User: What surface does this helical minibinder cover on its target, a DUF2190 domain-containing protein?

Target: MSQKIVVLALTVTASGAVAGHRFVGFDGAQVAASGGDAMGVAGHDAVDGQDLALDVMGTSVVETAGAVAVGDEVVSDASGMAITNPGVGGEIVLARALDSAAGAGEFIEVLLVR

Starting binder: SKEEREERLAKRNRKLEELKDMTNVLMSKNPEFQRKHQALERKFRKAKSPGERRRIWEQLISLLWKEPGPTMEEIIPDLRQ

This is the structural model for those sequences.
Amino acid sequence: MSQKIVVLALTVTASGAVAGHRFVGFDGAQVAASGGDAMGVAGHDAVDGQDLALDVMGTSVVETAGAVAVGDEVVSDASGMAITNPGVGGEIVLARALDSAAGAGEFIEVLLVR
Amino acid sequence: SKEEREERLAKRNRKLEELKDMTNVLMSKNPEFQRKHQALERKFRKAKSPGERRRIWEQLISLLWKEPGPTMEEIIPDLRQ
Repeated sequence: MSQKIVVLALTVTASGAVAGHRFVGFDGAQVAASGGDAMGVAGHDAVDGQDLALDVMGTSVVETAGAVAVGDEVVSDASGMAITNPGVGGEIVLARALDSAAGAGEFIEVLLVR
Repeated sequence: SKEEREERLAKRNRKLEELKDMTNVLMSKNPEFQRKHQALERKFRKAKSPGERRRIWEQLISLLWKEPGPTMEEIIPDLRQ
């Protein structure tokens, strides 16, 4: 598990189940749309209605859904996982990668840029 | 070079830790900052819509950027090409 430097963390009531290390939207739900907006990264697993700590400013650790290079623009996939910005338009850049990943299922430190 | 990039990333982490430390000092030693931050956190927790939550989220981030300390752009110059 990568280290993180959390400058600001906030608590939200989870809307639906949220896996730790996933992007979470302003509705309190794990991001469900590729390129979707997020307020932060879940610090732990949560079930619907549970208090969920979100990393909002600084660096956090996000699970990858594919290969990522250091310095890449990071967006969410449809499961709240980090992917490199595909550049097809309309994606909201959430972070910059501070680690690389060779593929899905890795955990990388990202710098939150929202 | 790779060594230069790694050195710039290390400097960024030190700057982020300085920002985190400064935020902790403001919360413990600056009563006006503490009151503003805590009030916004309470409002954020009570927000009932994504739009309301976004507005308060923006205010919390903006409060930190308006206090003494490095800006996010100062923290991440190495990622700008």

Model: It covers mostly hydrophobic strands, including target Ile5, Val7, Leu10, Met39, Met57 and Leu111, bordered by loops carrying Phe26, Asp37 and Arg114. All structures and binding effects here are computed, so they are plausible guesses rather than measurements. Each step makes swaps in the template, the best binder so far.

User: What do p.Asn24Leu and p.Trp57Phe do?

Model: Predicted binding is reduced. Binder position 24 has no lasting contact either way. In helix 3, Phe57 still lies against target Phe26, Met39, Val56 and Arg114 and adds Leu10, but lacks tryptophan's ring NH and loses the hydrogen bond to the target's Met39 backbone. Neither swap is kept.

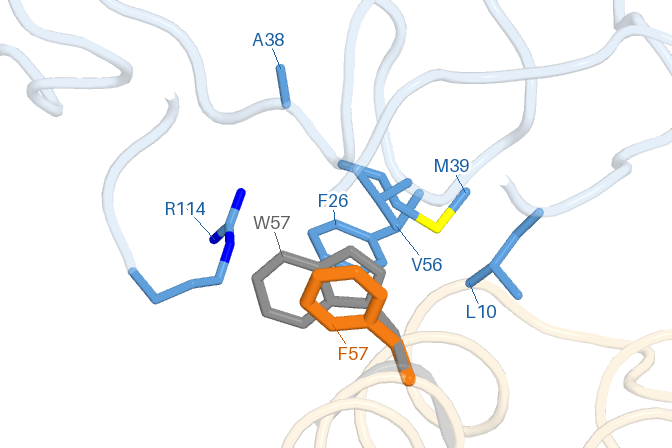
Swap p.Trp57Phe, old side chain gray and new orange, with target residues including Phe26 and Met39 in blue. Throughout, dashed lines are the polar contacts of just the one model drawn; the text goes by what most predictions agree on, which may be fewer bonds.

User: And p.Asn24Leu with p.Pro68Phe?

Model: This far outperforms the template in silico and replaces it. Leu24 stays off the interface, while Phe68 in helix 3 reaches target Val7, which proline did not. Binder Leu19 and Lys20 also settle against target Ile5, and Arg12 gains a hydrogen bond to the target's Leu98 backbone. Covering more hydrophobic surface plausibly helps, though neither swap is tested alone.

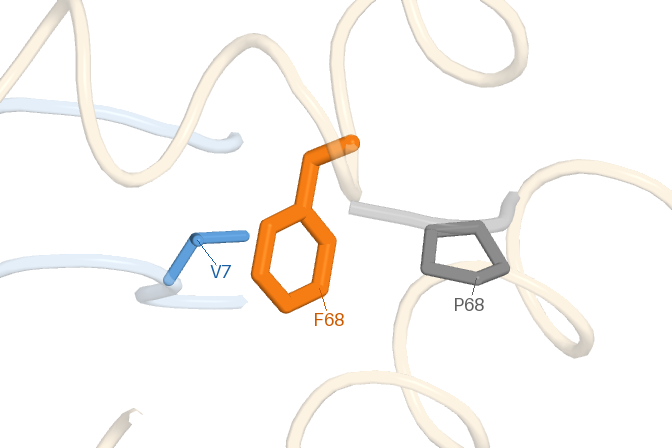
Swap p.Pro68Phe beside target Val7, with the old binder overlaid on the new pose.

User: What about p.Arg12Lys with p.Leu19Glu?

Model: The pair scores below the template. In helix 1, Lys12 loses arginine's hold on target Leu98, and Glu19 gives up leucine's contacts with target Ile5 and Val7. The pose shifts, perhaps because a carboxylate suits that nonpolar patch poorly.

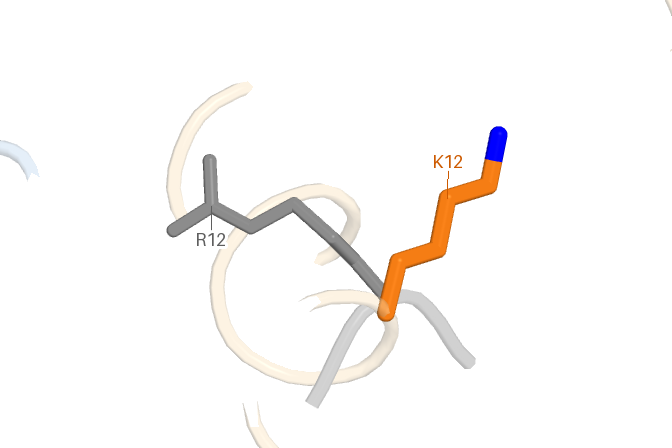
Swap p.Arg12Lys, with the old binder overlaid on the new pose.

User: How do p.Arg54Gln and p.Phe68Trp fare?

Model: They are predicted to be very damaging. Gln54 stays against target Phe26 but loses the salt bridge to target Asp37. The larger Trp68 touches target Val7 and Met57, while binder Leu19 loses its contacts. Either lost charge pairing or added bulk could be responsible.

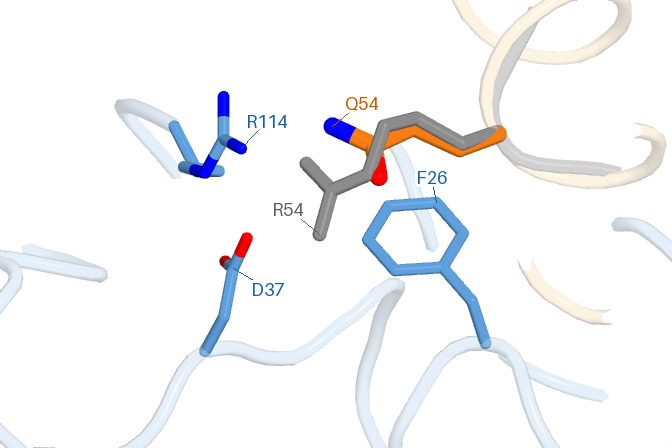
Swap p.Arg54Gln with target Phe26, Asp37 and Arg114.

User: And p.Arg12Lys with p.Leu16Glu?

Model: This design is predicted to bind worse. Lys12 trades target Leu98 for a salt bridge to target Glu109, and Glu16 keeps target Ile5 but loses Leu98. The new ion pair apparently does not make up the difference.

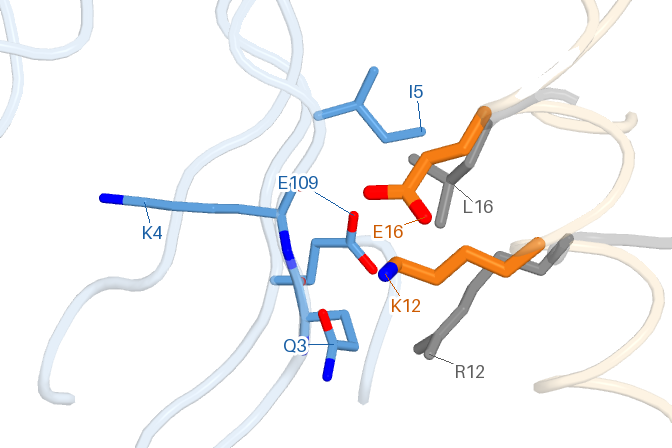
Swaps p.Arg12Lys and p.Leu16Glu overlaid near target Ile5 and Glu109.

User: What happens with p.Arg54Phe and p.Trp57Glu?

Model: Predicted binding is greatly reduced. No reliable pose emerges, so the new contacts are unknown. The swaps remove the partner of target Asp37 and put a charge where a large ring covered hydrophobic surface, both plausible costs.

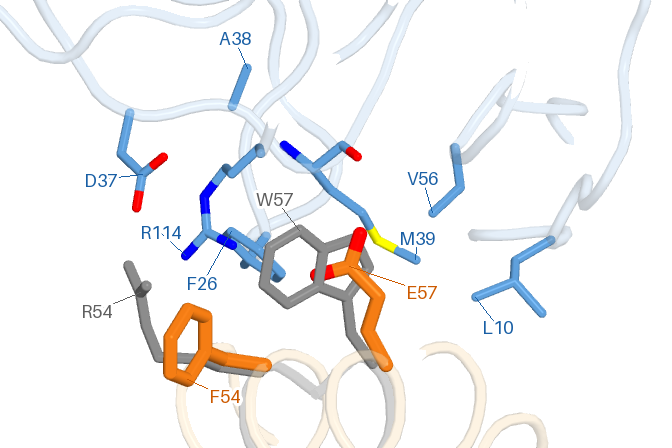
Swaps p.Arg54Phe and p.Trp57Glu with target Phe26, Asp37 and Met39.

User: And p.Arg54Asp with p.Leu60Val?

Model: They score far below the template, again without a trustworthy pose. Asp54 might repel target Asp37, and valine might fall short of target Leu10, which binder Leu60 touches.

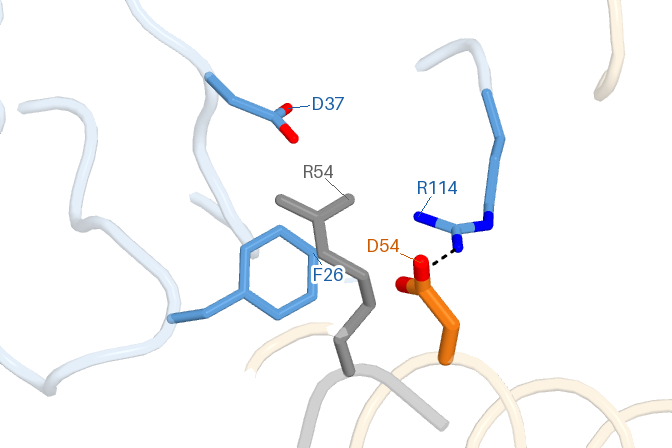
Swap p.Arg54Asp with target Phe26, Asp37 and Arg114.

User: What about p.Trp65Lys and p.Ile75Met?

Model: This step underperforms in silico. Binder position 65 only grazes the target either way. Met75 rests on target Leu111 as isoleucine did, although binder Ile76 loses that contact. These small differences leave the cause unclear.

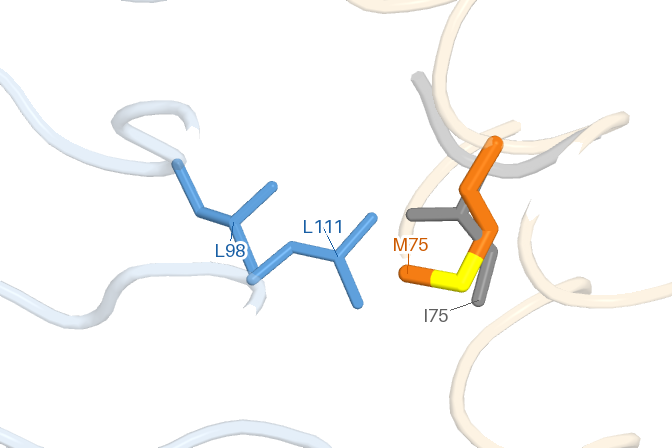
Swap p.Ile75Met with target Leu98 and Leu111.

User: How about p.His37Ser with p.Leu79Trp?

Model: Predicted binding is essentially unchanged, and the template stays. In helix 2, the small Ser37 loses target Leu8. Trp79 lies against target Val113, whereas leucine only brushed target Val70 and Gly71. Loss and gain may cancel.

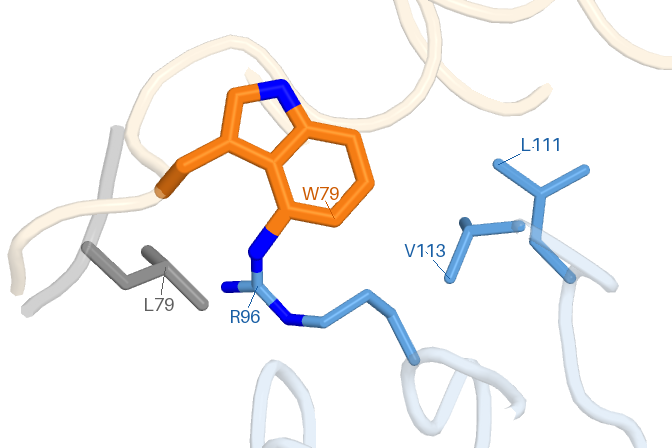
Swap p.Leu79Trp overlaid near target Arg96, Leu111 and Val113.

User: And p.Phe68Trp with p.Ile76Asp?

Model: The design is predicted to bind much worse. Trp68 loses target Val7, and the charged Asp76 hardly reaches target Leu111, where isoleucine sat. Both designs with Trp68 fare badly, suggesting phenylalanine fits better, though each carries another swap.

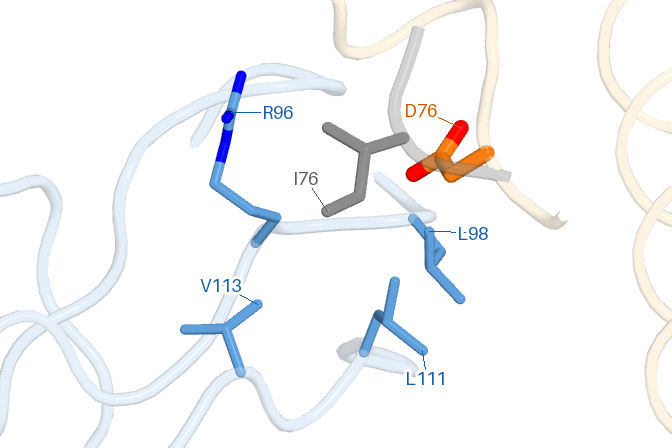
Swap p.Ile76Asp with target Arg96, Leu98, Leu111 and Val113.

User: What do p.His37Lys and p.Met72Ile do?

Model: They are predicted to be advantageous, and both enter the template. Lys37 touches target Leu8 less than histidine did, while Ile72 keeps methionine's contacts with target Met57 and Leu111. Binder Ile76 loosens from target Leu111. The stiffer Ile72 may suit its hydrophobic site, but the contacts do not explain the gain.

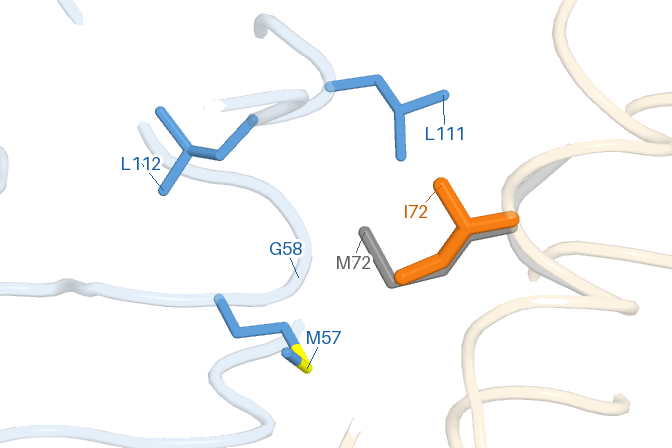
Swap p.Met72Ile with target Met57 and Leu111.

User: And p.Glu4Tyr with p.Trp57Phe?

Model: The pair is predicted to be tolerated, about level with the template, and is not kept. Binder position 4 makes no stable contact either way. Phe57 keeps tryptophan's neighbours without the hydrogen bond to target Met39, so that bond seems dispensable here.

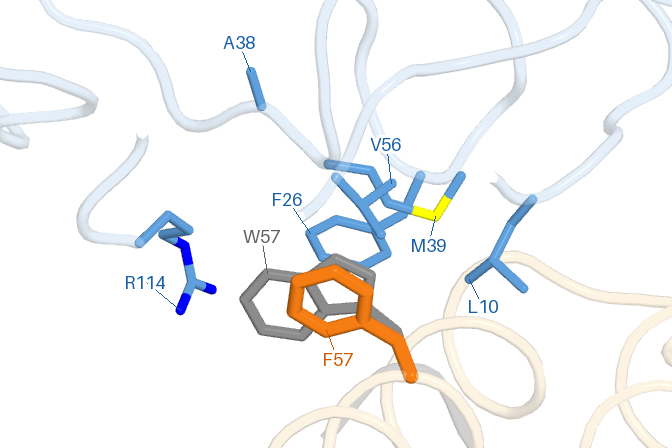
Swap p.Trp57Phe with target Phe26, Met39 and Val56.

User: What about p.Trp57Phe with p.Thr71Asp?

Model: Predicted binding is sharply reduced. Phe57 behaves as in the previous step, which casts suspicion on Asp71, although neither it nor threonine holds the target. The effect may be indirect: binder Arg12 loses its hydrogen bond, Lys20 leaves target Ile5, and Leu64 leaves target Val7.

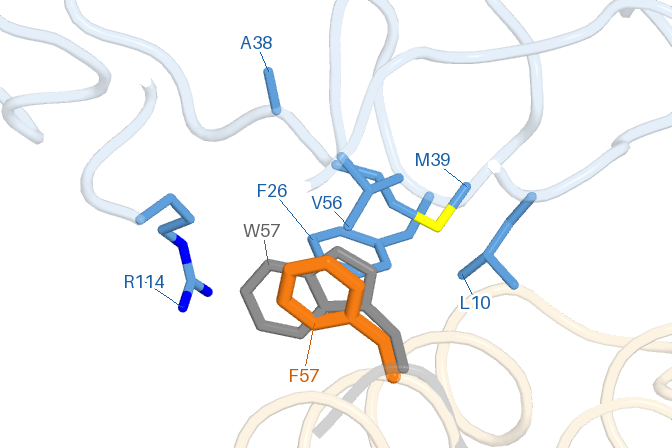
Swap p.Trp57Phe with target Phe26, Met39 and Arg114.

User: How do p.Leu60Ile and p.Ile76Tyr fare?

Model: They underperform the template in silico. Ile60 keeps target Leu10 and adds Leu8, and Tyr76 sits more fully on target Leu111. However, binder Leu64 loses target Val7, which may outweigh those additions.

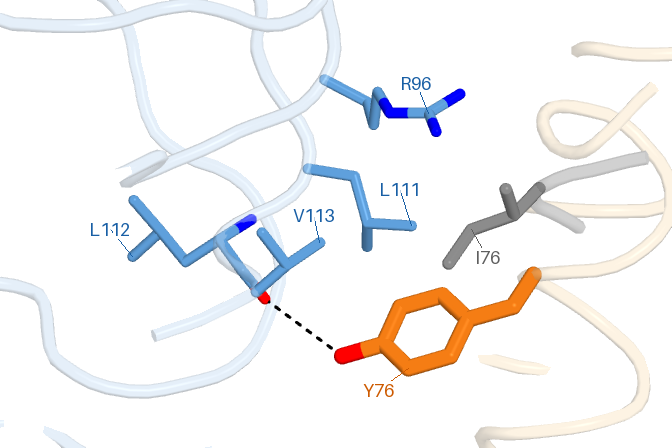
Swap p.Ile76Tyr with target Arg96, Leu111 and Val113.

User: And p.Arg54Ile with p.Arg80Trp?

Model: This step is predicted to be damaging. Trp80, in the binder's tail, removes a positive charge near target Arg96. Ile54 keeps target Phe26 but cannot pair with Asp37, and binder Trp57 loses its hydrogen bond. Every design lacking Arg54 falls behind, suggesting its salt bridge matters.

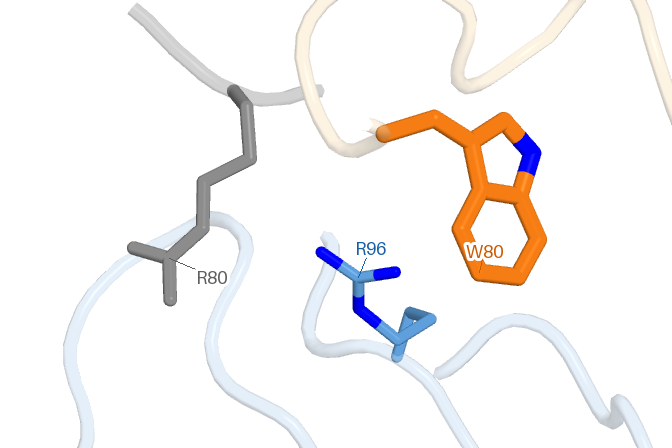
Swap p.Arg80Trp overlaid near target Arg96.

User: What about p.Lys20Val and p.Leu64Phe?

Model: They score below the template. Val20 still meets target Ile5, and Phe64 retains target Val7, Leu8 and Met57. Yet binder Leu19, Ile72 and Ile75 lose hydrophobic contacts, perhaps because the ring props the surfaces apart.

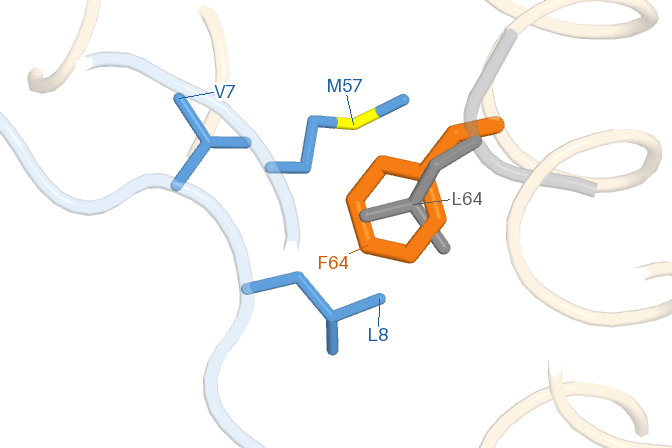
Swap p.Leu64Phe with target Val7, Leu8 and Met57.

User: And p.Ile76Pro with p.Arg80Ser?

Model: Predicted binding is about the same, so the template stands. Neither new residue engages the target, but Ile76 only skimmed it and Arg80 sat near the like charge of target Arg96, so there was probably little to lose.

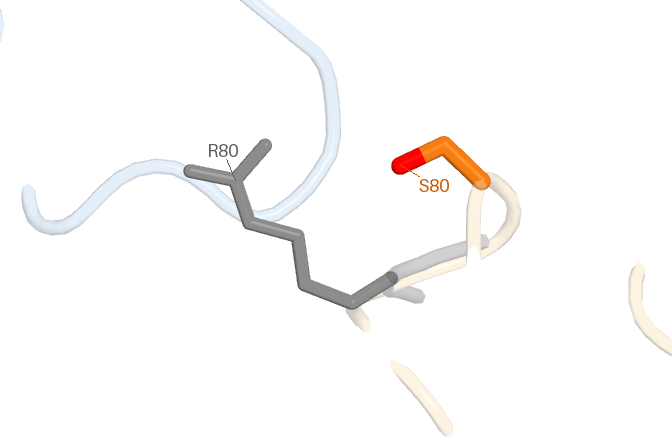
Swap p.Arg80Ser, with the old binder overlaid on the new pose.

User: Which design is best overall?

Model: The one carrying p.Asn24Leu, p.His37Lys, p.Pro68Phe and p.Met72Ile. It far outperforms the starting binder in silico, with a confidently modelled interface.

Its sequence: SKEEREERLAKRNRKLEELKDMTLVLMSKNPEFQRKKQALERKFRKAKSPGERRRIWEQLISLLWKEFGPTIEEIIPDLRQ

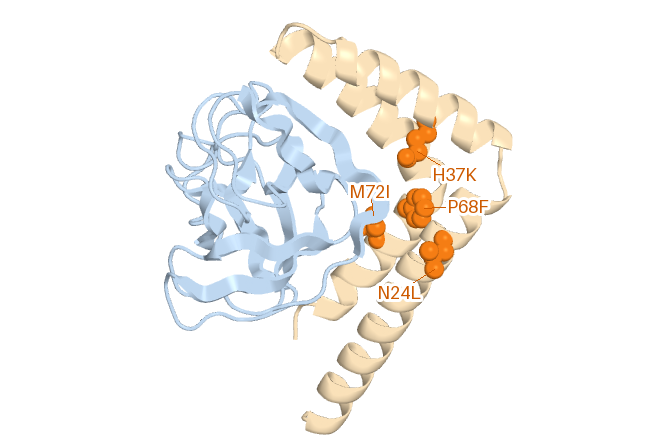
The final complex, target pale blue and binder pale orange, with changed side chains as orange spheres.

User: What does this target want from a binder?

Model: The predictions favor a long hydrophobic face on helix 3. An aromatic ring at binder position 57 covers target Phe26, Met39 and Val56. Binder Leu60, Leu64 and Phe68 follow the strand bearing target Leu10, Leu8 and Val7, while binder Ile72 and Ile75 cover target Leu111. From the other helices, Leu16 and Leu19 meet target Ile5, and the untested Phe44 meets target Leu10 and Met39.

At the edges, they favor binder Arg54 paired with target Asp37 and binder Arg12 bonded to the target's Leu98 backbone. They disfavor acidic residues on or beside the hydrophobic face, and extra bulk at binder positions 64 and 68, while positions 79 and 80 look more permissive. Because the swaps come in pairs, each preference remains an inference.